The starting design is a 94-residue helical minibinder that lays its second helix across the strands and neighbouring loops of the target, a bacterial molybdopterin synthase sulfur carrier subunit.

Target sequence: MIAVRFFASLRDAVGTAGLDLGSSRMPADLDGLLCVLRERLDGEAYAAITGASVRIAVNQTLVEGNAALTAGDEVAFLPPVSGG

Starting binder sequence: SRYSKLYELAKKSPRLEYLGMLLIDFFEQIEEAKNESKEKIKKAVSSVVKTLKKQGLDELANEIKKISADGSISKEELKKIEEFALKVLEKEAQ

Predicted starting complex, target first:
Amino acid sequence: MIAVRFFASLRDAVGTAGLDLGSSRMPADLDGLLCVLRERLDGEAYAAITGASVRIAVNQTLVEGNAALTAGDEVAFLPPVSGG
Amino acid sequence: SRYSKLYELAKKSPRLEYLGMLLIDFFEQIEEAKNESKEKIKKAVSSVVKTLKKQGLDELANEIKKISADGSISKEELKKIEEFALKVLEKEAQ
Repeated sequence: MIAVRFFASLRDAVGTAGLDLGSSRMPADLDGLLCVLRERLDGEAYAAITGASVRIAVNQTLVEGNAALTAGDEVAFLPPVSGG
Repeated sequence: SRYSKLYELAKKSPRLEYLGMLLIDFFEQIEEAKNESKEKIKKAVSSVVKTLKKQGLDELANEIKKISADGSISKEELKKIEEFALKVLEKEAQ
């Protein structure tokens, strides 16, 4: 099971603070996770979490690229940091 | 902006970016609940406390848990948590 979290404005855009991805669709990496989320989320929500400045954290650490995922991982989507 | 100091700290490192956004998300969840849903507040508190303890920020986690024990957080209490969180993150930035 992979836990997905959506912070701040992304929580509002998605309509939930998070969701769990169970055994039948467990992605092996971030690209796979995004494929699953595209099926689970409406188009506006998906567009929000794939925005150009959105950051992704795996297990509370910001990552770059197509990080590998395993069962028990937490993936958080963070909106861009702005001063106002 | 209301969280401008947290945003400035968040820019200093990936760890502070995560922690800053985690805390801002928590504060926004409490504001959105408007003390009308104790369940939403309890869920938000439980989630942030668990995460902060994993990050080794037990003092902040315990303070949030203590302040929210009755299932509500007043505006004054939320401001106190914001100020304490800022001090904790400033220390983490050193």

On that helix, binder Tyr18, Met21 and Leu22 cover a hydrophobic patch around target Phe7 and Leu78. At one end, binder Glu17 pairs with target Arg55; at the other, binder Asp25, Glu28 and Glu32 gather around target Arg11. The binder's first helix rests against target Val81, and its third reaches target Arg5 and Gln60.

All structures and binding effects here are computed predictions, and none was measured in a laboratory. Each design makes its swaps in the running best, which is initially the starting binder.

Is tyrosine 18 to histidine, with glutamate 28 to leucine, predicted to raise affinity?

Prediction: No, affinity falls sharply. Tyr18 lay against target Phe7, Ala57, Gln60 and Leu78, and Glu28 formed a salt bridge with target Arg11. The variant cannot be placed reliably; a smaller, more polar ring or the lost charge could be responsible.

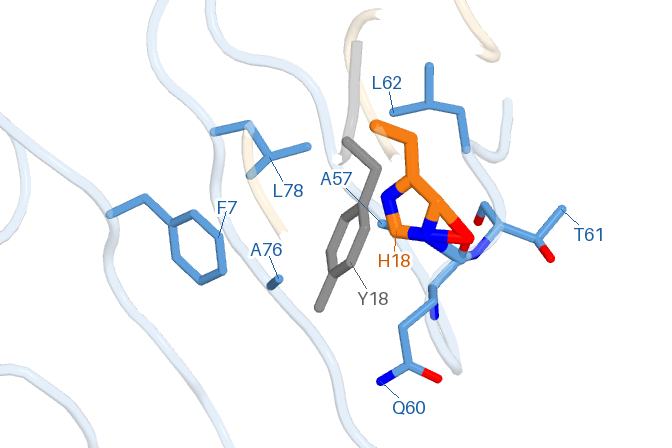
Tyrosine 18 to histidine, with the old side chain gray, the new one orange, and target residues including Phe7 and Leu78 blue. Throughout, dashed lines are the polar contacts of just the one model drawn; only those that persist from model to model count as bonds in the text.

Should a design with aspartate 25 to serine, glutamate 28 to leucine and glutamine 55 to arginine outperform the running best?

Prediction: No, it underperforms badly. Both acids paired with target Arg11, while Asp25 also hydrogen-bonded to the backbone of target Ala8, and Gln55 to target Gln60. The new arrangement is uncertain, but removing two partners of that arginine is a plausible cost.

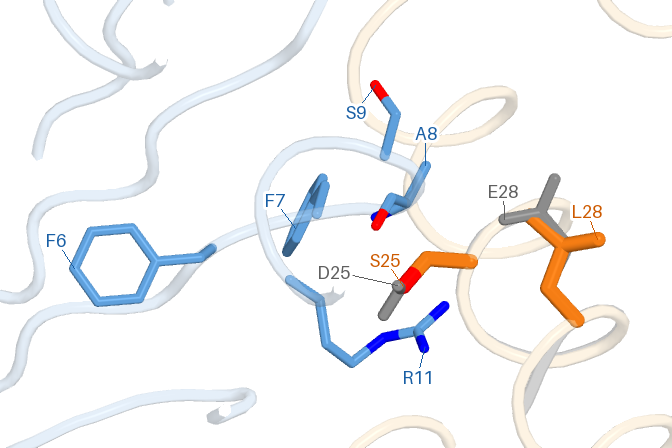
Aspartate 25 to serine and glutamate 28 to leucine, overlaid on the earlier pose near target Ala8 and Arg11.

Is lysine 11 to aspartate, with glutamate 17 to arginine, expected to bind worse than the running best?

Prediction: Yes, far worse. Both original residues touched target Val81, and Glu17 paired with target Arg55. An arginine facing Arg55 might be repelled, though no dependable structure shows this.

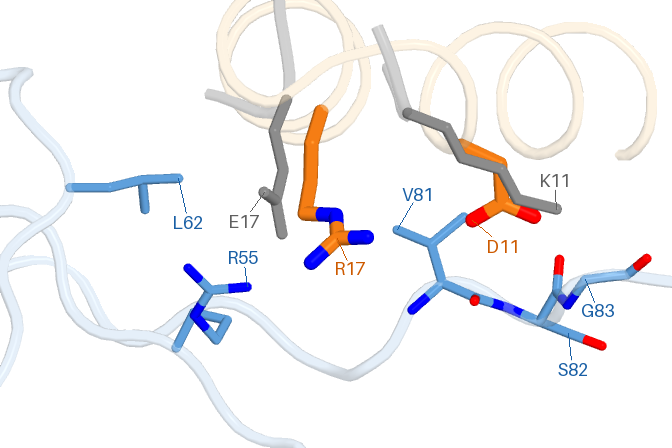
Lysine 11 to aspartate and glutamate 17 to arginine, near target Arg55 and Val81.

Is proline 14 to isoleucine favourable or unfavourable for predicted binding?

Prediction: Strongly unfavourable. Pro14 only grazed target Leu62, and the variant has no clear placement, so contacts explain little. Proline's rigid backbone may help set the start of the second helix.

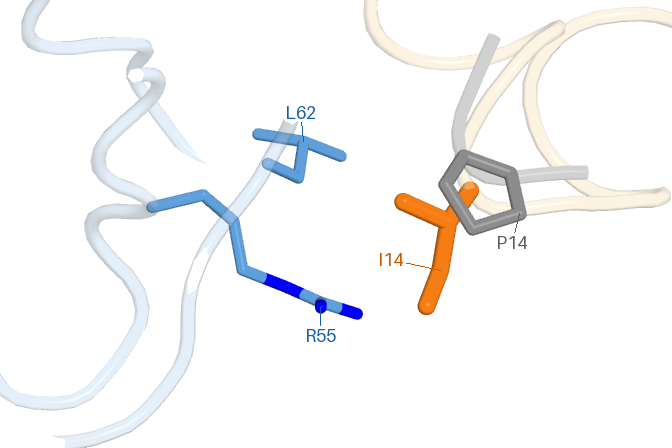
Proline 14 to isoleucine, beside target Arg55 and Leu62.

Do glutamate 28 to tyrosine, glutamate 32 to aspartate and lysine 54 to arginine bring a computed gain in affinity?

Prediction: No, they reduce it. Both glutamates formed salt bridges with target Arg11, and Lys54 leaned on target Gln60. The new contacts are uncertain, but removing one acid and shortening another may loosen the hold on Arg11.

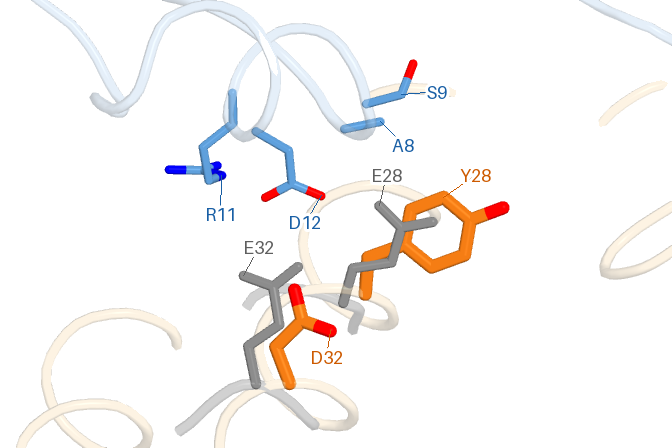
Glutamate 28 to tyrosine and glutamate 32 to aspartate, near target Arg11 and Asp12.

Does the design with glutamate 32 to arginine, threonine 51 to glutamine and lysine 54 to arginine outperform the running best?

Prediction: No, it underperforms. Position 32 switches its salt bridge from target Arg11 to Asp12, Gln51 hydrogen-bonds to target Gln60, and Arg54 pairs with target Glu74. However, the binder shifts and loses some packing against target Arg55, Val81 and Gly83, which may outweigh the new pairings.

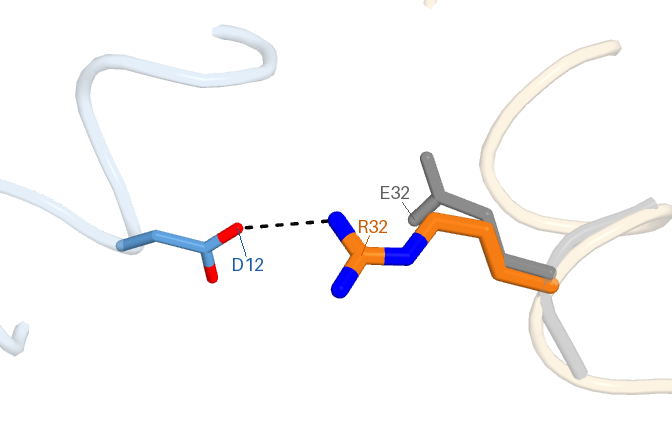
Glutamate 32 to arginine beside target Asp12, with the old binder overlaid on the new pose.

Is methionine 21 to phenylalanine, with threonine 51 to serine, modelled to bind worse than the running best?

Prediction: No, it binds better and becomes the running best. Met21 touched target Leu78 and Pro79, whereas Phe21 spans Leu78 and Val81, a nonpolar surface that should suit a ring. Position 51 trades contact with target Gln60 for a hydrogen bond to target Arg5. Binder Pro14 gains a backbone hydrogen bond with target Leu62, though some packing is lost elsewhere. Either swap could contribute.

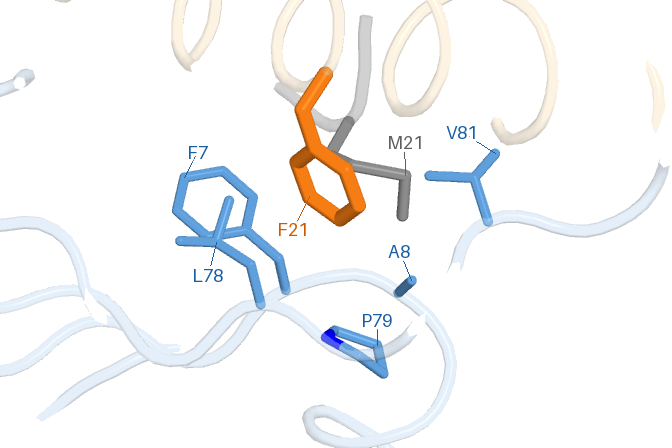
Methionine 21 to phenylalanine, among target Leu78, Pro79 and Val81.

Is proline 14 to valine expected to help or hinder binding?

Prediction: It hinders it greatly. Pro14 met target Leu62 through both packing and a backbone hydrogen bond, and the variant finds no convincing fit. Two branched replacements have now fared poorly, suggesting that proline's geometry matters more than hydrophobic bulk.

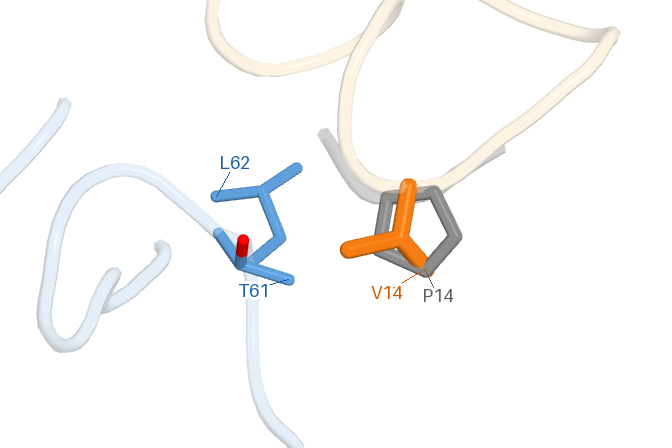
Proline 14 to valine, overlaid on the earlier pose beside target Thr61 and Leu62.

Do phenylalanine 21 to tyrosine, leucine 22 to phenylalanine and glutamine 29 to serine improve predicted affinity?

Prediction: No, it drops steeply. Phe21 covered target Leu78 and Val81, Leu22 met target Phe7, and Gln29 lay along target Arg11. A buried hydroxyl or a crowded centre could be to blame, but the variant's position is too uncertain to tell.

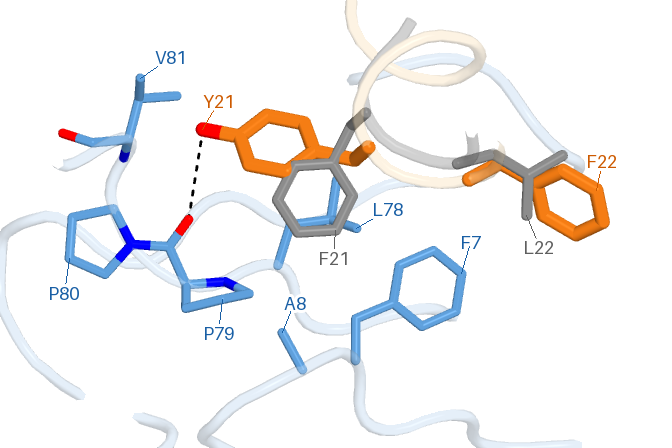
Phenylalanine 21 to tyrosine and leucine 22 to phenylalanine, near target Phe7, Leu78 and Val81.

Does phenylalanine 21 to leucine outperform the running best in modelled binding?

Prediction: No, it underperforms. Leu21 still touches target Leu78 and Val81 and also reaches Leu62, so lost partners do not explain the result. The broader, flatter ring may simply fill this space better.

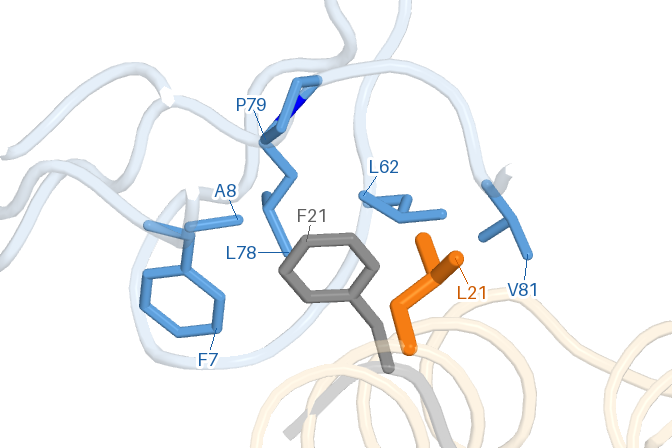
Phenylalanine 21 to leucine, among target Leu62, Leu78 and Val81.

Is glutamate 17 to lysine, with phenylalanine 21 to valine, predicted to bind worse than the running best?

Prediction: Yes, worse. Lys17 touches target Leu62 and Val81 but forfeits the salt bridge to Arg55, while the smaller Val21 keeps target Leu78 and exchanges Val81 for Phe7. Binder Pro14 loses its backbone hydrogen bond. Salt bridges from binder Glu28 and Glu32 to target Arg11 return, apparently without compensating.

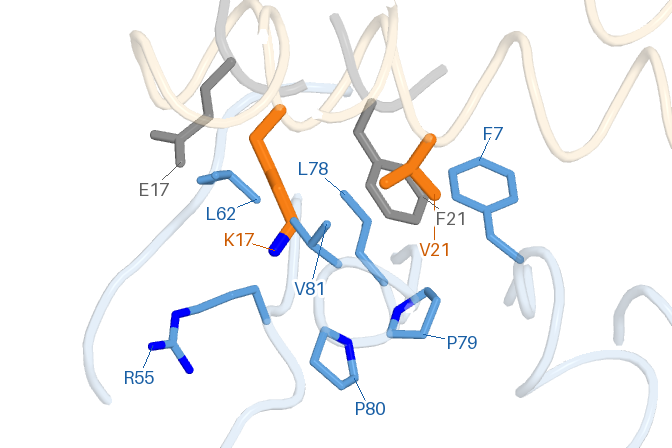
Glutamate 17 to lysine and phenylalanine 21 to valine, near target Arg55, Leu62 and Leu78.

Is tyrosine 7 to phenylalanine, with glutamate 17 to glutamine, favourable or unfavourable for computed binding?

Prediction: Neither; it looks neutral, and the swaps are not kept. Either ring at position 7 rests on target Val81. Gln17 stays against target Leu62 and replaces the salt bridge to Arg55 with a hydrogen bond, suggesting that a negative charge is dispensable here.

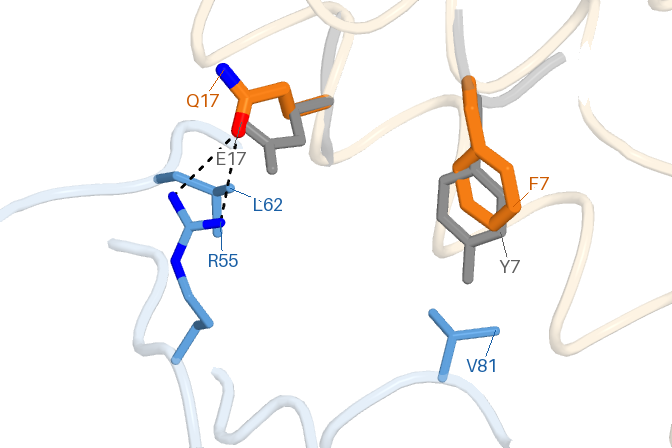
Tyrosine 7 to phenylalanine and glutamate 17 to glutamine, near target Arg55, Leu62 and Val81.

Are tyrosine 7 to arginine, glutamate 17 to valine and isoleucine 24 to tyrosine expected to increase affinity?

Prediction: No, they lower it greatly. Tyr7 sat against target Val81, which Ile24 only brushed, and Glu17 paired with target Arg55. No trustworthy arrangement emerges. Valine's side chain cannot hydrogen-bond to Arg55, which is one possible cost among several.

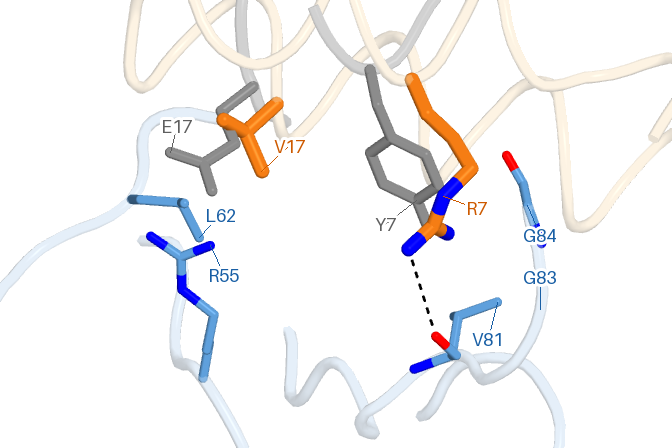
Tyrosine 7 to arginine and glutamate 17 to valine, near target Arg55 and Val81.

Does tyrosine 18 to tryptophan, with valine 49 to alanine, outperform the running best?

Prediction: No, it underperforms by a wide margin. Trp18 retains target Phe7, Ala57, Gln60 and Leu78 and adds Ala76, while position 49 has no lasting target contact in either design. The contacts leave the loss unexplained; tryptophan may be too bulky, or alanine may weaken the binder's own fold.

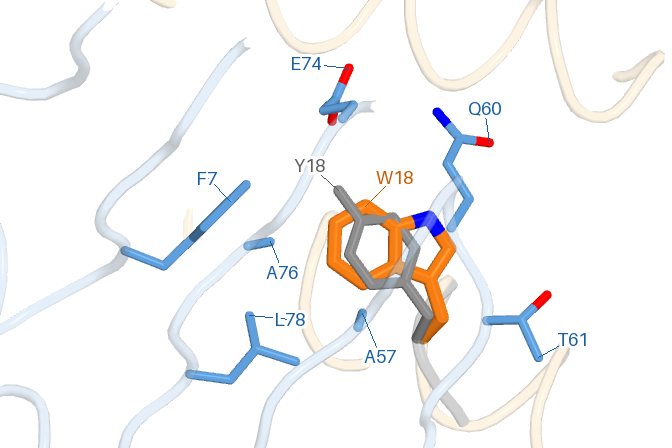
Tyrosine 18 to tryptophan, among target Phe7, Ala57, Gln60 and Ala76.

Is a design with glutamate 17 to aspartate, tyrosine 18 to asparagine and lysine 54 to threonine expected to bind worse than the running best?

Prediction: Yes, much worse. Glu17 and Lys54 formed salt bridges with target Arg55 and Glu74 respectively, and Tyr18 covered the patch around target Phe7. The smaller replacements may not reach these partners, though their placement is unresolved.

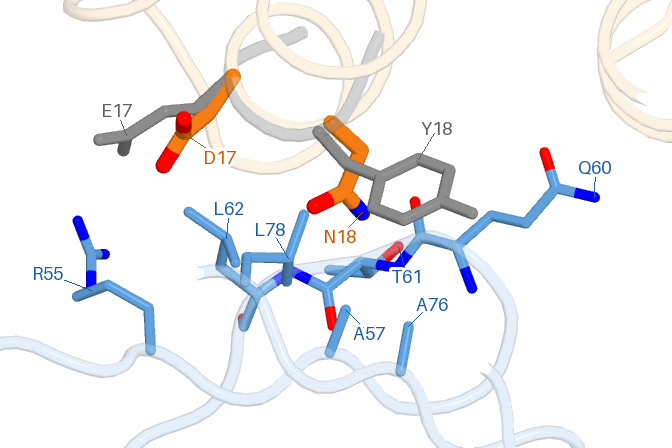
Glutamate 17 to aspartate and tyrosine 18 to asparagine, overlaid on the earlier pose near target Arg55, Ala57 and Gln60.

Is glutamate 17 to tyrosine favourable or unfavourable for predicted binding?

Prediction: Strongly favourable, and this design becomes the running best. Glu17 offered a salt bridge to target Arg55 and contact with Leu62. Tyr17 nestles among target Arg55, Leu62, Leu78 and Val81 and hydrogen-bonds to the backbone of Pro79 and Val81. The site appears to suit a ring that covers nonpolar surface while its hydroxyl reaches the backbone. Elsewhere, binder Lys11 regains target Val81 and binder Phe21 and Glu28 meet target Ala8, while binder Pro14 loses its hydrogen bond and Tyr18 leaves target Leu78.

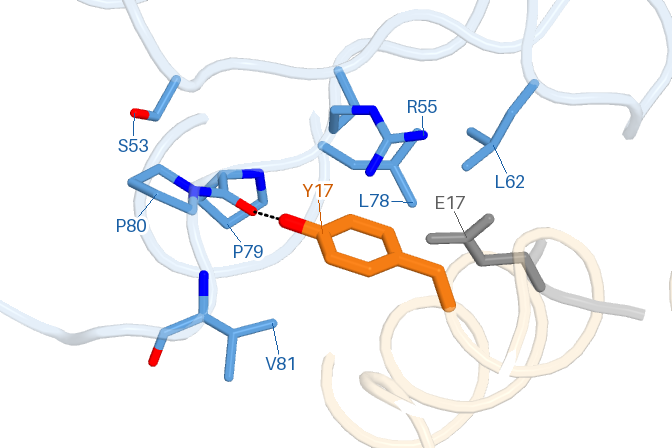
Glutamate 17 to tyrosine, among target Arg55, Leu62, Pro79 and Val81.

Do leucine 16 to methionine, tyrosine 18 to phenylalanine and aspartate 58 to asparagine give a modelled gain in affinity?

Prediction: Yes, affinity improves, and all three swaps are kept. Phe18 meets target Phe7, Ala57 and Gln60 as tyrosine did, so the hydroxyl seems unnecessary. Positions 16 and 58 make no persistent target contact, and binder Phe21 loses touch with target Leu78. The contacts do not account for the gain, and no single swap can be credited.

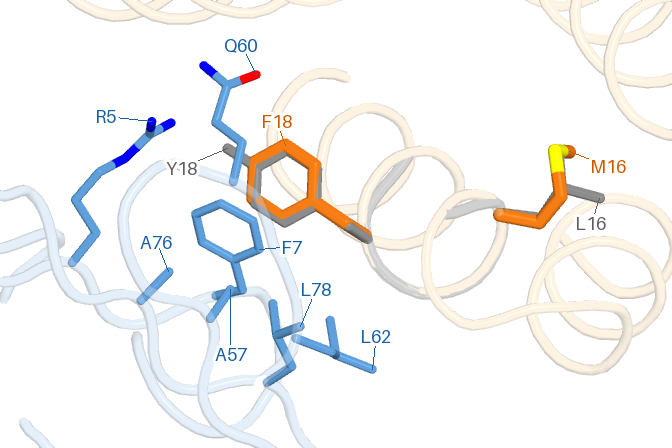
Tyrosine 18 to phenylalanine and leucine 16 to methionine, with target Phe7, Ala57 and Gln60.

This design is the best overall, predicted to bind far better than the start and with a confidently modelled interface. It carries Met16, Tyr17, Phe18, Phe21, Ser51 and Asn58.

Final binder sequence: SRYSKLYELAKKSPRMYFLGFLLIDFFEQIEEAKNESKEKIKKAVSSVVKSLKKQGLNELANEIKKISADGSISKEELKKIEEFALKVLEKEAQ

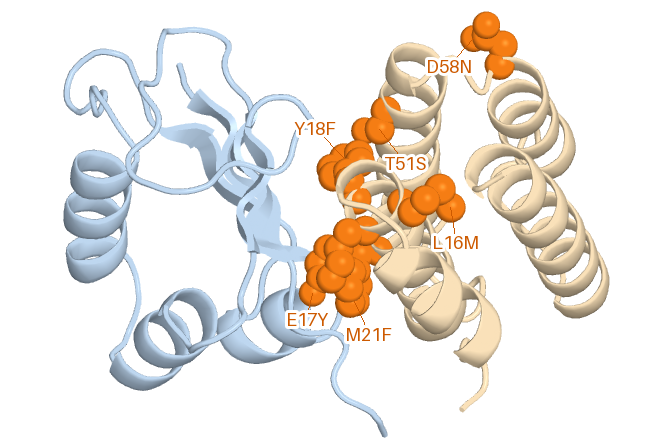
The whole final complex, with the target pale blue, the binder pale orange and the side chains that differ from the start as orange spheres.

Against this target, the predictions favour an aromatic cluster on the binder's second helix. The clearest preference is tyrosine at 17, lying against target Arg55, Leu62, Leu78 and Val81 and hydrogen-bonding to the backbone of Pro79. Binder position 18 suits phenylalanine or tyrosine beside target Phe7, and position 21 prefers phenylalanine to leucine. Proline is favoured at 14, probably for its backbone shape.

Around that centre, the favoured designs keep binder Leu22 against target Phe7 and acids at 25, 28 and 32 near target Arg11. In the best design, binder Ser47 and Ser51 hydrogen-bond to target Arg5, and binder Lys54 and Gln55 meet target Gln60. None of these surrounding positions was tested alone.

The predictions argue against isoleucine or valine at binder position 14. More tentatively, since these swaps came with others, they disfavour histidine, asparagine or tryptophan at 18, valine or tyrosine at 21, positive or short side chains at 17, and stripping away the acids that face target Arg11.